Designing a nanobody against bacterial V-type ATP synthase subunit F

This site on subunit F of a bacterial V-type ATP synthase mixes exposed hydrophobic side chains with acidic groups and stretches of open backbone. A binder has to cover the greasy parts without stripping water from polar groups and leaving them unpartnered. All structures and binding effects described here are predicted by computation, not measured.

The target sequence: MYKAAVIGDTASVSGFAALGLSVFCETESGRISKLINRLAANDFAVIYITEPAAVLVEDTIKKYRSSKLPAIVLIPAIDGNTGNGMRALHEAVEKAVGSDILNQKGA

The starting nanobody: EVQLVESGGGLVQPGRSLTLSCAASGFSVRNYLMGWYRQAPGKQRELVAAIQGSGPAYIDSVRGRFTISRDNAKNSIYLQMNSLRPEDTALYYCARFDIRSGTLFKKAYWGQGTQVTVSS

Numbering runs sequentially along each chain, not by an antibody scheme, and residues belong to the binder unless marked as the target's. At the start, CDR2 lies across target Pro52 and the neighboring loops, while CDR3 reaches target Val55, Glu58 and Leu74. Each mutant is compared with the reference, meaning the best design so far.

The first swap is P56I in CDR2, where Pro56 rests against target Asp9. The computed result is tighter binding. Ile56 only grazes target Thr27 and Pro52, so new packing hardly explains the gain. More likely, the loop benefits from losing proline's constraint on the backbone. This mutant becomes the reference.

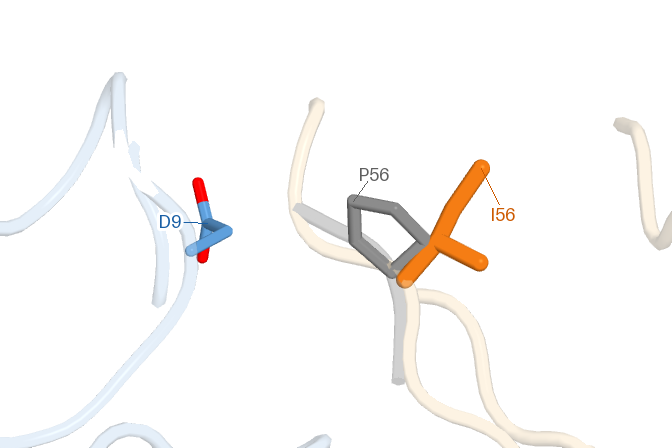
P56I beside target Asp9, with the old side chain in gray, the new one in orange and target residues in blue. In every panel, a dashed line is a polar contact in that particular model; the text counts only contacts that most of the models share.

In I56P+F97V+A108I, Ile56 starts out brushing target Thr27 and Pro52. In CDR3, Phe97 lies against target Val55 and Ala108 has no steady partner. Scored against the reference, the mutant is predicted to bind worse. Val97 barely reaches target Val55, and Phe105 loses that residue too. Thinner hydrophobic cover and the returning proline could both contribute.

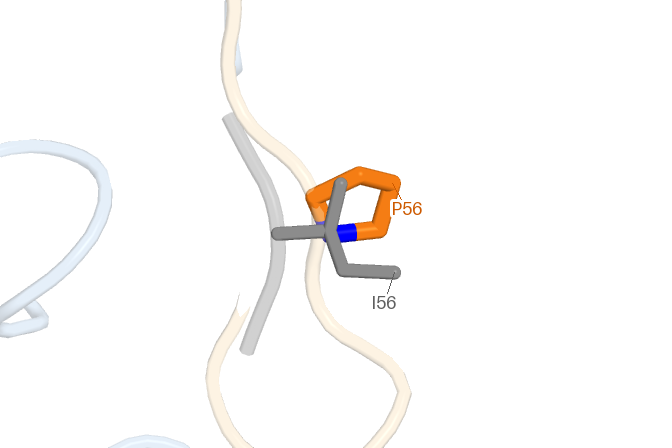
I56P, with no target residue near enough to draw.

Next is S54A+I59Q+L104F. In CDR2, Ser54 hydrogen-bonds to the backbone of target Ile78, and Ile59 skims target Ser29 and Leu56. In CDR3, Leu104 contacts target Glu58 and Leu74. Binding rises, according to the model. Ala54 keeps the backbone-to-backbone bond, Gln59 remains peripheral, and Phe104 settles on target Ile61 and Leu74. An aromatic ring plausibly suits that hydrophobic patch, though the credit cannot be divided. All three swaps are carried forward.

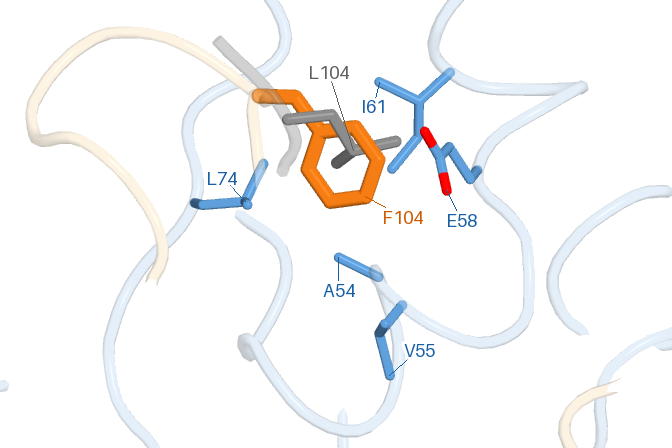
L104F among target Ala54, Val55, Glu58, Ile61 and Leu74.

F105P replaces a CDR3 ring that touches the target in the starting design but has no steady contact in the reference. Computed binding is unaltered. Pro105 leans on target Val55, and the large ring appears dispensable in this setting. The reference keeps Phe105.

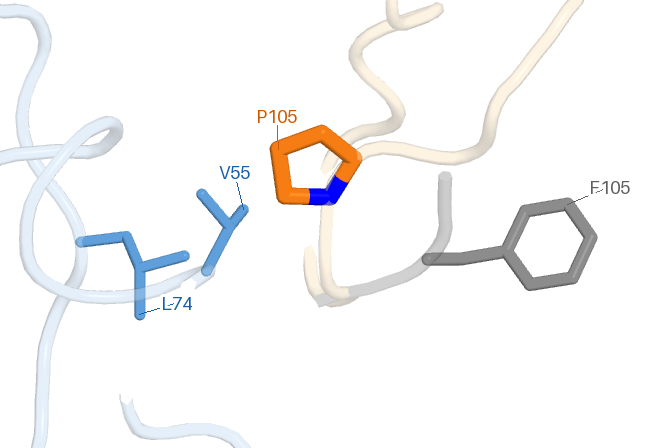
F105P near target Val55 and Leu74, with the old binder laid onto the new pose.

A57V+T103D+F104L involves both loops. Ala57 in CDR2 nestles among target Thr27, Pro52 and Leu56, Thr103 has no stable contact, and Phe104 covers target Ile61 and Leu74. The prediction judges this mutant worse than the reference. Leu104 keeps the same partners, but Val57 loses target Thr27, and neighboring Tyr58 loses its backbone hydrogen bonds to target Thr27 and Ser29. A branched side chain at 57 may wedge the two backbones apart.

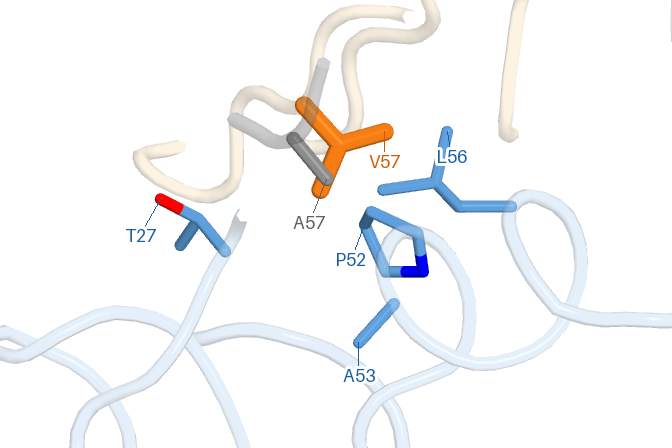
A57V among target Thr27, Pro52, Ala53 and Leu56.

In R30S+I56P+F104L, the outgoing Arg30 of CDR1 grazes target Asn81, Ile56 grazes target Asp9 and Thr27, and Phe104 sits on target Ile61 and Leu74. Modelled binding drops. Ser30 makes no steady contact, Leu104 trades target Leu74 for target Glu58 and Lys62, and Ala57 slips off target Thr27. The proline is a likely contributor, perhaps along with the loss of the ring.

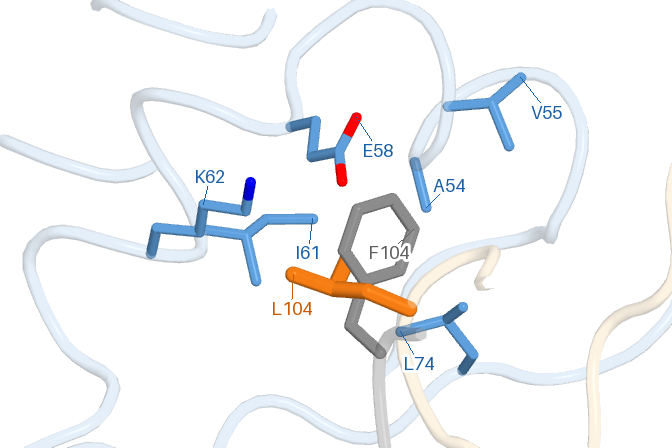
F104L with target Val55, Glu58, Ile61, Lys62 and Leu74.

Now consider G55K+Y58H+F104D. Gly55 in CDR2 lightly touches target Asp9, Pro52, Ala77 and Ile78, Tyr58 pairs its backbone with target Thr27 and Ser29, and Phe104 occupies its hydrophobic patch. The computation gives far weaker binding. Salt bridges do form, from Lys55 to target Asp9 and from Asp104 to target Arg65. However, the backbone bonds at 58 vanish, as does packing by Leu33, Ala50 and Gln52. Charged groups pay heavily to shed water, so the new ion pairs probably cannot make up for the disturbed fit.

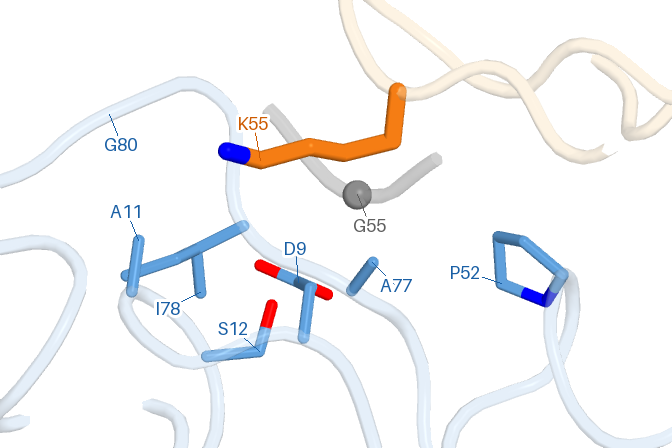
G55K with target Asp9, Ser12, Pro52, Ala77 and Ile78.

F97I+I99V+K106P stays within CDR3, where Phe97 touches target Val55, Ile99 touches target Glu51, and Lys106 has no regular partner. Against the reference, predicted binding is equivalent. Ile97 barely meets target Val55, while Val99 adds target Leu74 and Pro106 rests on target Glu58. Small gains and losses may cancel, and the reference stands.

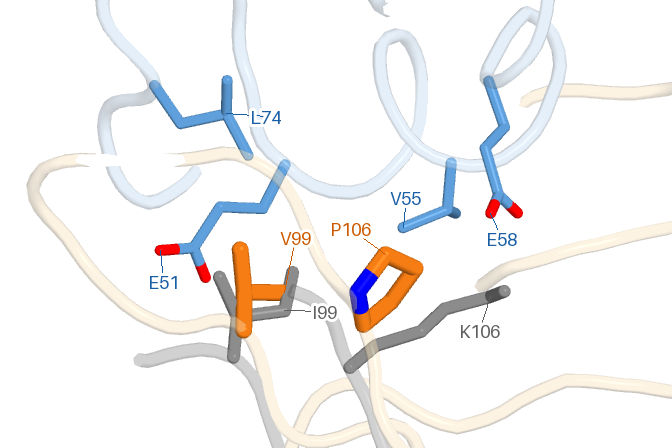
I99V and K106P near target Glu51, Val55, Glu58 and Leu74.

A57K+G102A+T103S changes the alanine lodged against target Thr27, Pro52 and Leu56, plus two CDR3 residues without steady contacts. Binding falls steeply in the model. Lys57 makes hydrogen bonds of its own, including to target Thr27 and Ser29, but Tyr58 loses its backbone pairing with them and Ala50 leaves target Pro52. The same losses accompany Val57, which suggests that this position has little room to spare.

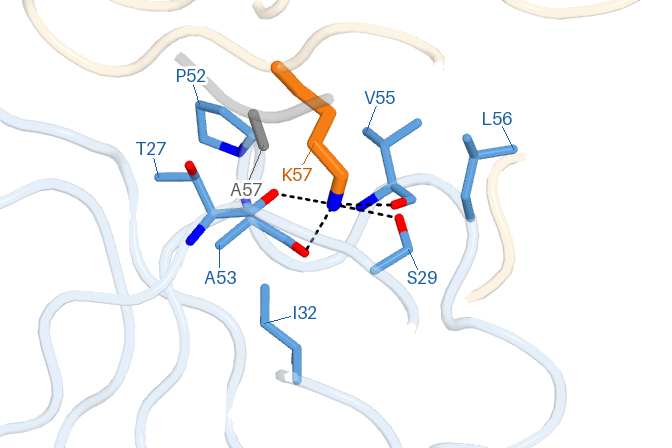
A57K among target Thr27, Ser29, Pro52, Ala53, Val55 and Leu56.

In G55A+I99V+G102E, Gly55 begins close to target Asp9, Pro52, Ala77 and Ile78, Ile99 lies on target Glu51, and Gly102 has no lasting contact. Computed binding is weaker. Val99 keeps its partner and Glu102 finds none. Ala55 presses on target Asp9, while Ala54 loses its backbone bond to target Ile78. Even a methyl group may displace this part of CDR2, although that swap is not tested alone.

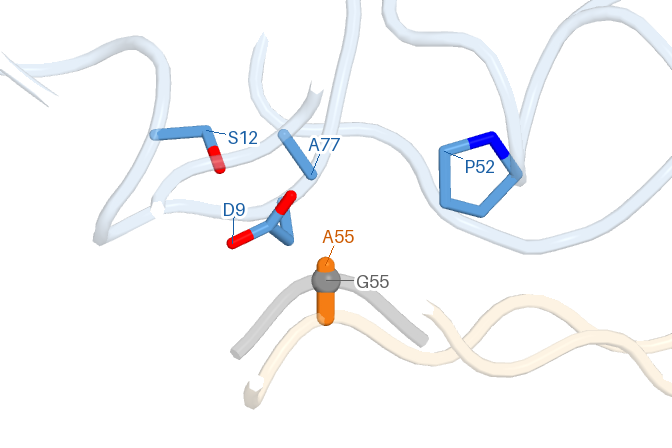
G55A beside target Asp9, Ser12, Pro52 and Ala77.

Next comes L33Y+I56V+A57H. Leu33 in CDR1 covers target Glu51, Pro52 and Val55, Ile56 brushes target Asp9 and Thr27, and Ala57 meets target Thr27, Pro52 and Leu56. The mutant is predicted to bind far worse than the reference. The model cannot place it reliably on the target, so there are no new contacts to interpret. Crowding by two rings around target Pro52 is a reasonable guess.

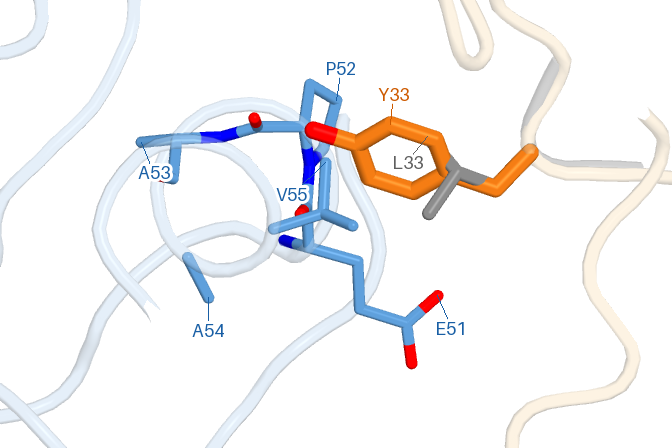
L33Y laid onto the earlier design's pose, with target Glu51 through Val55.

F97I+I99V+S101G again replaces the residues lying on target Val55 and Glu51, this time together with Ser101, which lacks a steady contact. Modelled binding rises. Ile97 skims target Val55, Val99 moves to target Leu74, and Gly101 brushes target Ile72 and Leu74. The swaps at 97 and 99 are neutral in company with K106P, so the difference may lie in glycine's flexibility, in keeping Lys106, or both. This mutant becomes the reference.

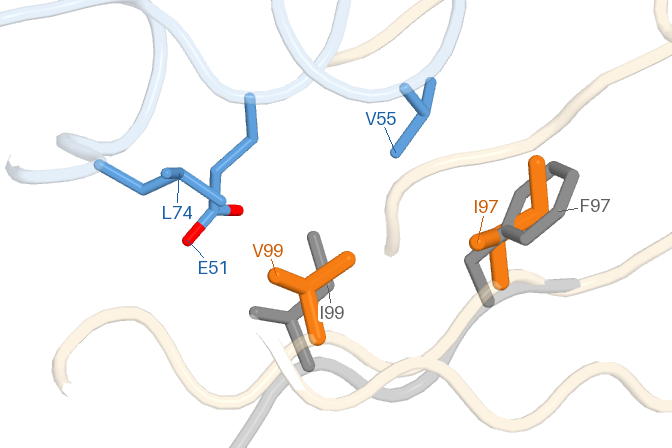
I99V and F97I near target Glu51, Val55 and Leu74.

L33W+A57L+F104I alters Leu33 and Ala57, which both touch target Pro52, and Phe104, now spread over target Ala54, Val55, Glu58, Ile61 and Leu74. The computed result is far weaker binding, with no dependable arrangement of the complex. As before, enlarging 33 and 57 together may leave too little room for the target helix, but the individual effects cannot be separated.

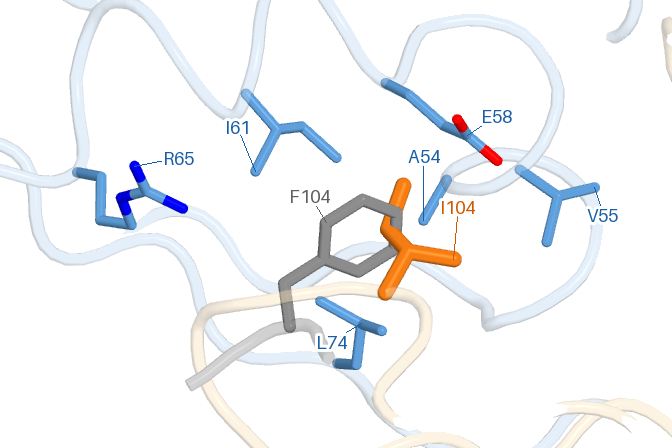
F104I with target Ala54, Val55, Glu58, Ile61, Arg65 and Leu74.

G55N is a single swap at the glycine that skirts target Asp9, Pro52, Ala77 and Ile78. Scored against the reference, its predicted binding is far worse. Asn55 fits against target Asp9, Pro52 and Ala77 and hydrogen-bonds to target Ser12, while Gln52 loses target Pro76. Added contacts need not mean a better design. Glycine probably allows a close approach or a backbone shape that other residues reach only with strain.

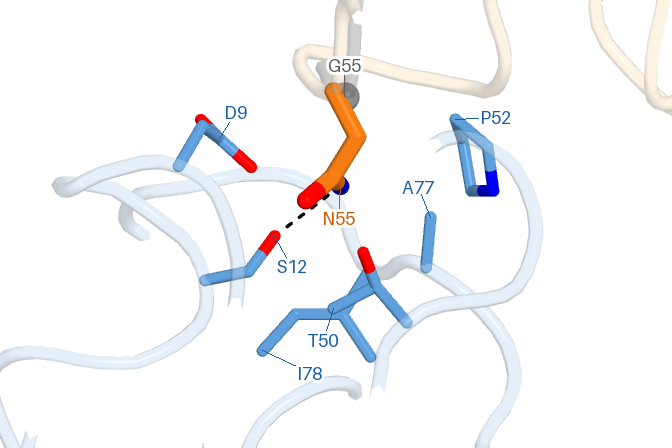
G55N among target Asp9, Ser12, Thr50, Pro52, Ala77 and Ile78.

I56P, on its own, replaces the isoleucine that grazes target Asp9 and Thr27. Binding drops, according to the model. Pro56 makes the same faint contacts, but Asp60 loses a hydrogen bond to target Ser29 and Phe104 loses target Ile61. This supports the idea that proline acts through loop shape, with effects that spread across the interface.

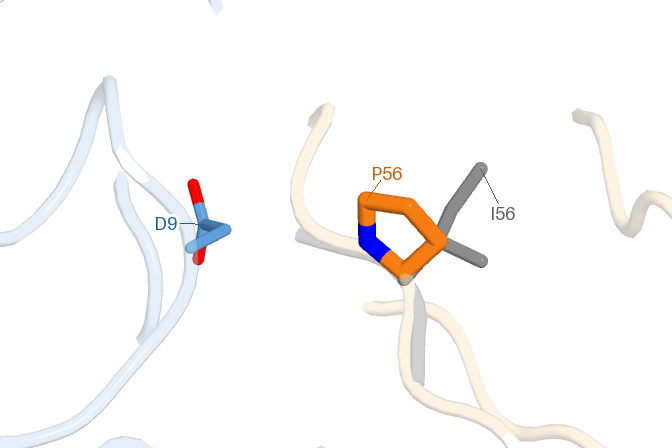
I56P beside target Asp9.

In Y58N+F104Y+K106H, Tyr58 starts with backbone bonds to target Thr27 and Ser29, Phe104 with its broad patch, and Lys106 with a salt bridge to target Glu58. Computed binding is essentially unchanged. Asn58 preserves the backbone bonds, which evidently do not require tyrosine. Tyr104 shifts to target Arg65 and His106 loses the bridge, perhaps offset by Gln52 packing against target Glu51 and Ile97 against target Val55. The reference is retained.

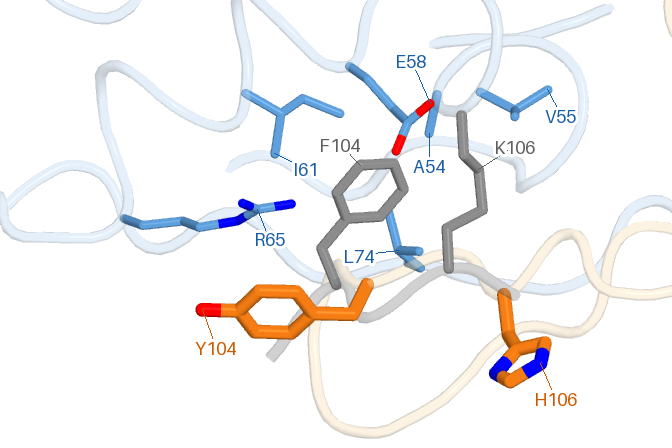
F104Y and K106H with target Val55, Glu58, Ile61, Arg65 and Leu74.

Now take Q52F+Q59S+F104I. Gln52 in CDR2 hydrogen-bonds to target Glu51 and the backbone of target Ala77, and lies against target Pro52 and Pro76. Gln59 skims target Ser29 and Leu56, and Phe104 covers its patch. The prediction rates this mutant far worse than the reference. Ser59 changes little, but Phe52 cannot make glutamine's hydrogen bonds and Ile104 has no steady contact. Either loss could be costly.

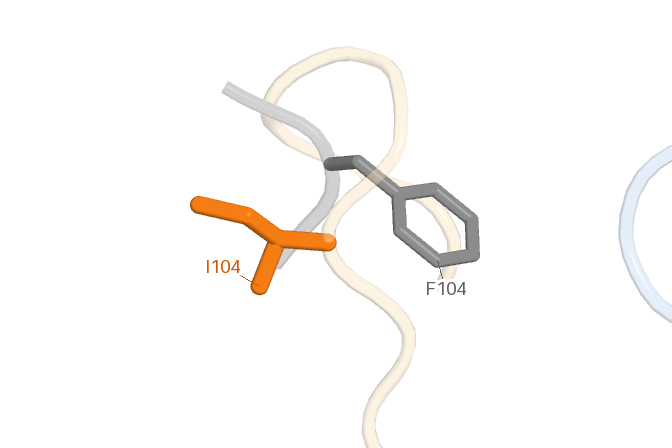
F104I with the old binder laid onto the new pose and no target residue near enough to draw.

I56A shortens the side chain that brushes target Asp9 and Thr27. Modelled binding holds steady. Ala56 makes the same light contacts, so isoleucine's bulk seems unimportant, and the benefit of P56I most likely comes from removing proline. The reference keeps Ile56.

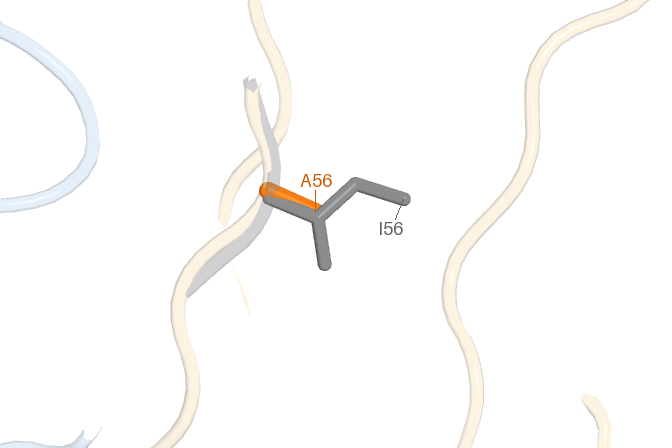
I56A, with no target residue near enough to draw.

In Q52F+Y58N+V99I, Gln52 begins bonded to target Glu51 and Ala77, Tyr58 is paired with target Thr27 and Ser29, and Val99 rests on target Leu74. The computation gives far weaker binding. Asn58 keeps the backbone bonds, and Ile99 touches target Glu51 and Leu74. Phe52 lies against target Pro52, Ala77 and Ile78 without hydrogen bonding. Both mutants carrying Q52F fare very poorly, which points to unpartnered polar groups on the target, though neither isolates the swap.

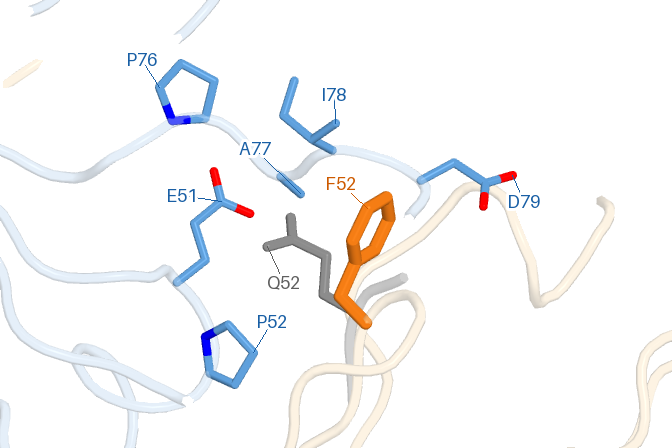
Q52F among target Glu51, Pro52, Pro76, Ala77, Ile78 and Asp79.

The best design overall carries S54A+P56I+I59Q+F97I+I99V+S101G+L104F. It is predicted to bind far better than the starting nanobody, and its interface is modelled with confidence.

Its sequence: EVQLVESGGGLVQPGRSLTLSCAASGFSVRNYLMGWYRQAPGKQRELVAAIQGAGIAYQDSVRGRFTISRDNAKNSIYLQMNSLRPEDTALYYCARIDVRGGTFFKKAYWGQGTQVTVSS

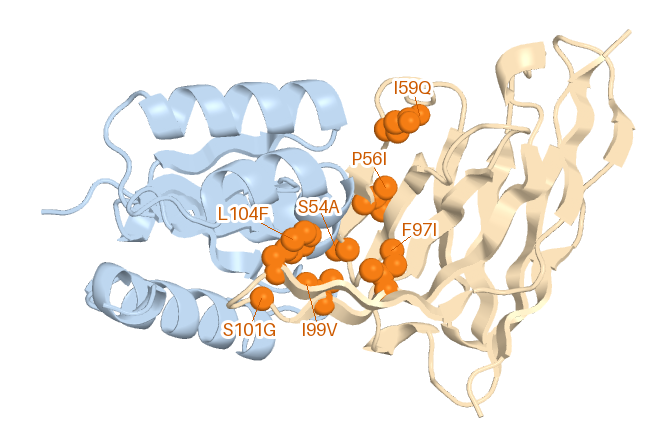
The whole final complex, with the target in pale blue, the binder in pale orange and side chains that differ from the start as orange spheres.

For this target, the predictions favor a CDR2 that lies close enough to pair backbones, joining position 54 to target Ile78 and position 58 to target Thr27 and Ser29. That fit appears to need glycine at 55, a residue as small as alanine at 57, and freedom from proline at 56, while 58 accepts tyrosine or asparagine. Position 52 is best left as glutamine, a hydrogen-bond partner for target Glu51 and Ala77.

Around this core, the favored design uses Leu33, Leu47 and Ala50 to cover the target helix at Pro52, Val55 and Leu56. CDR3 supplies aliphatic residues at 97 and 99, glycine at 101, and an aromatic ring at 104 over target Ile61 and Leu74. Framework Arg63 pairs with target Glu28 and Lys106 with target Glu58, though the latter bridge seems replaceable. The predictions argue against added bulk at 55 or 57, against enlarging 33 and 57 together, and against gaining side-chain contacts or salt bridges at the expense of backbone hydrogen bonds.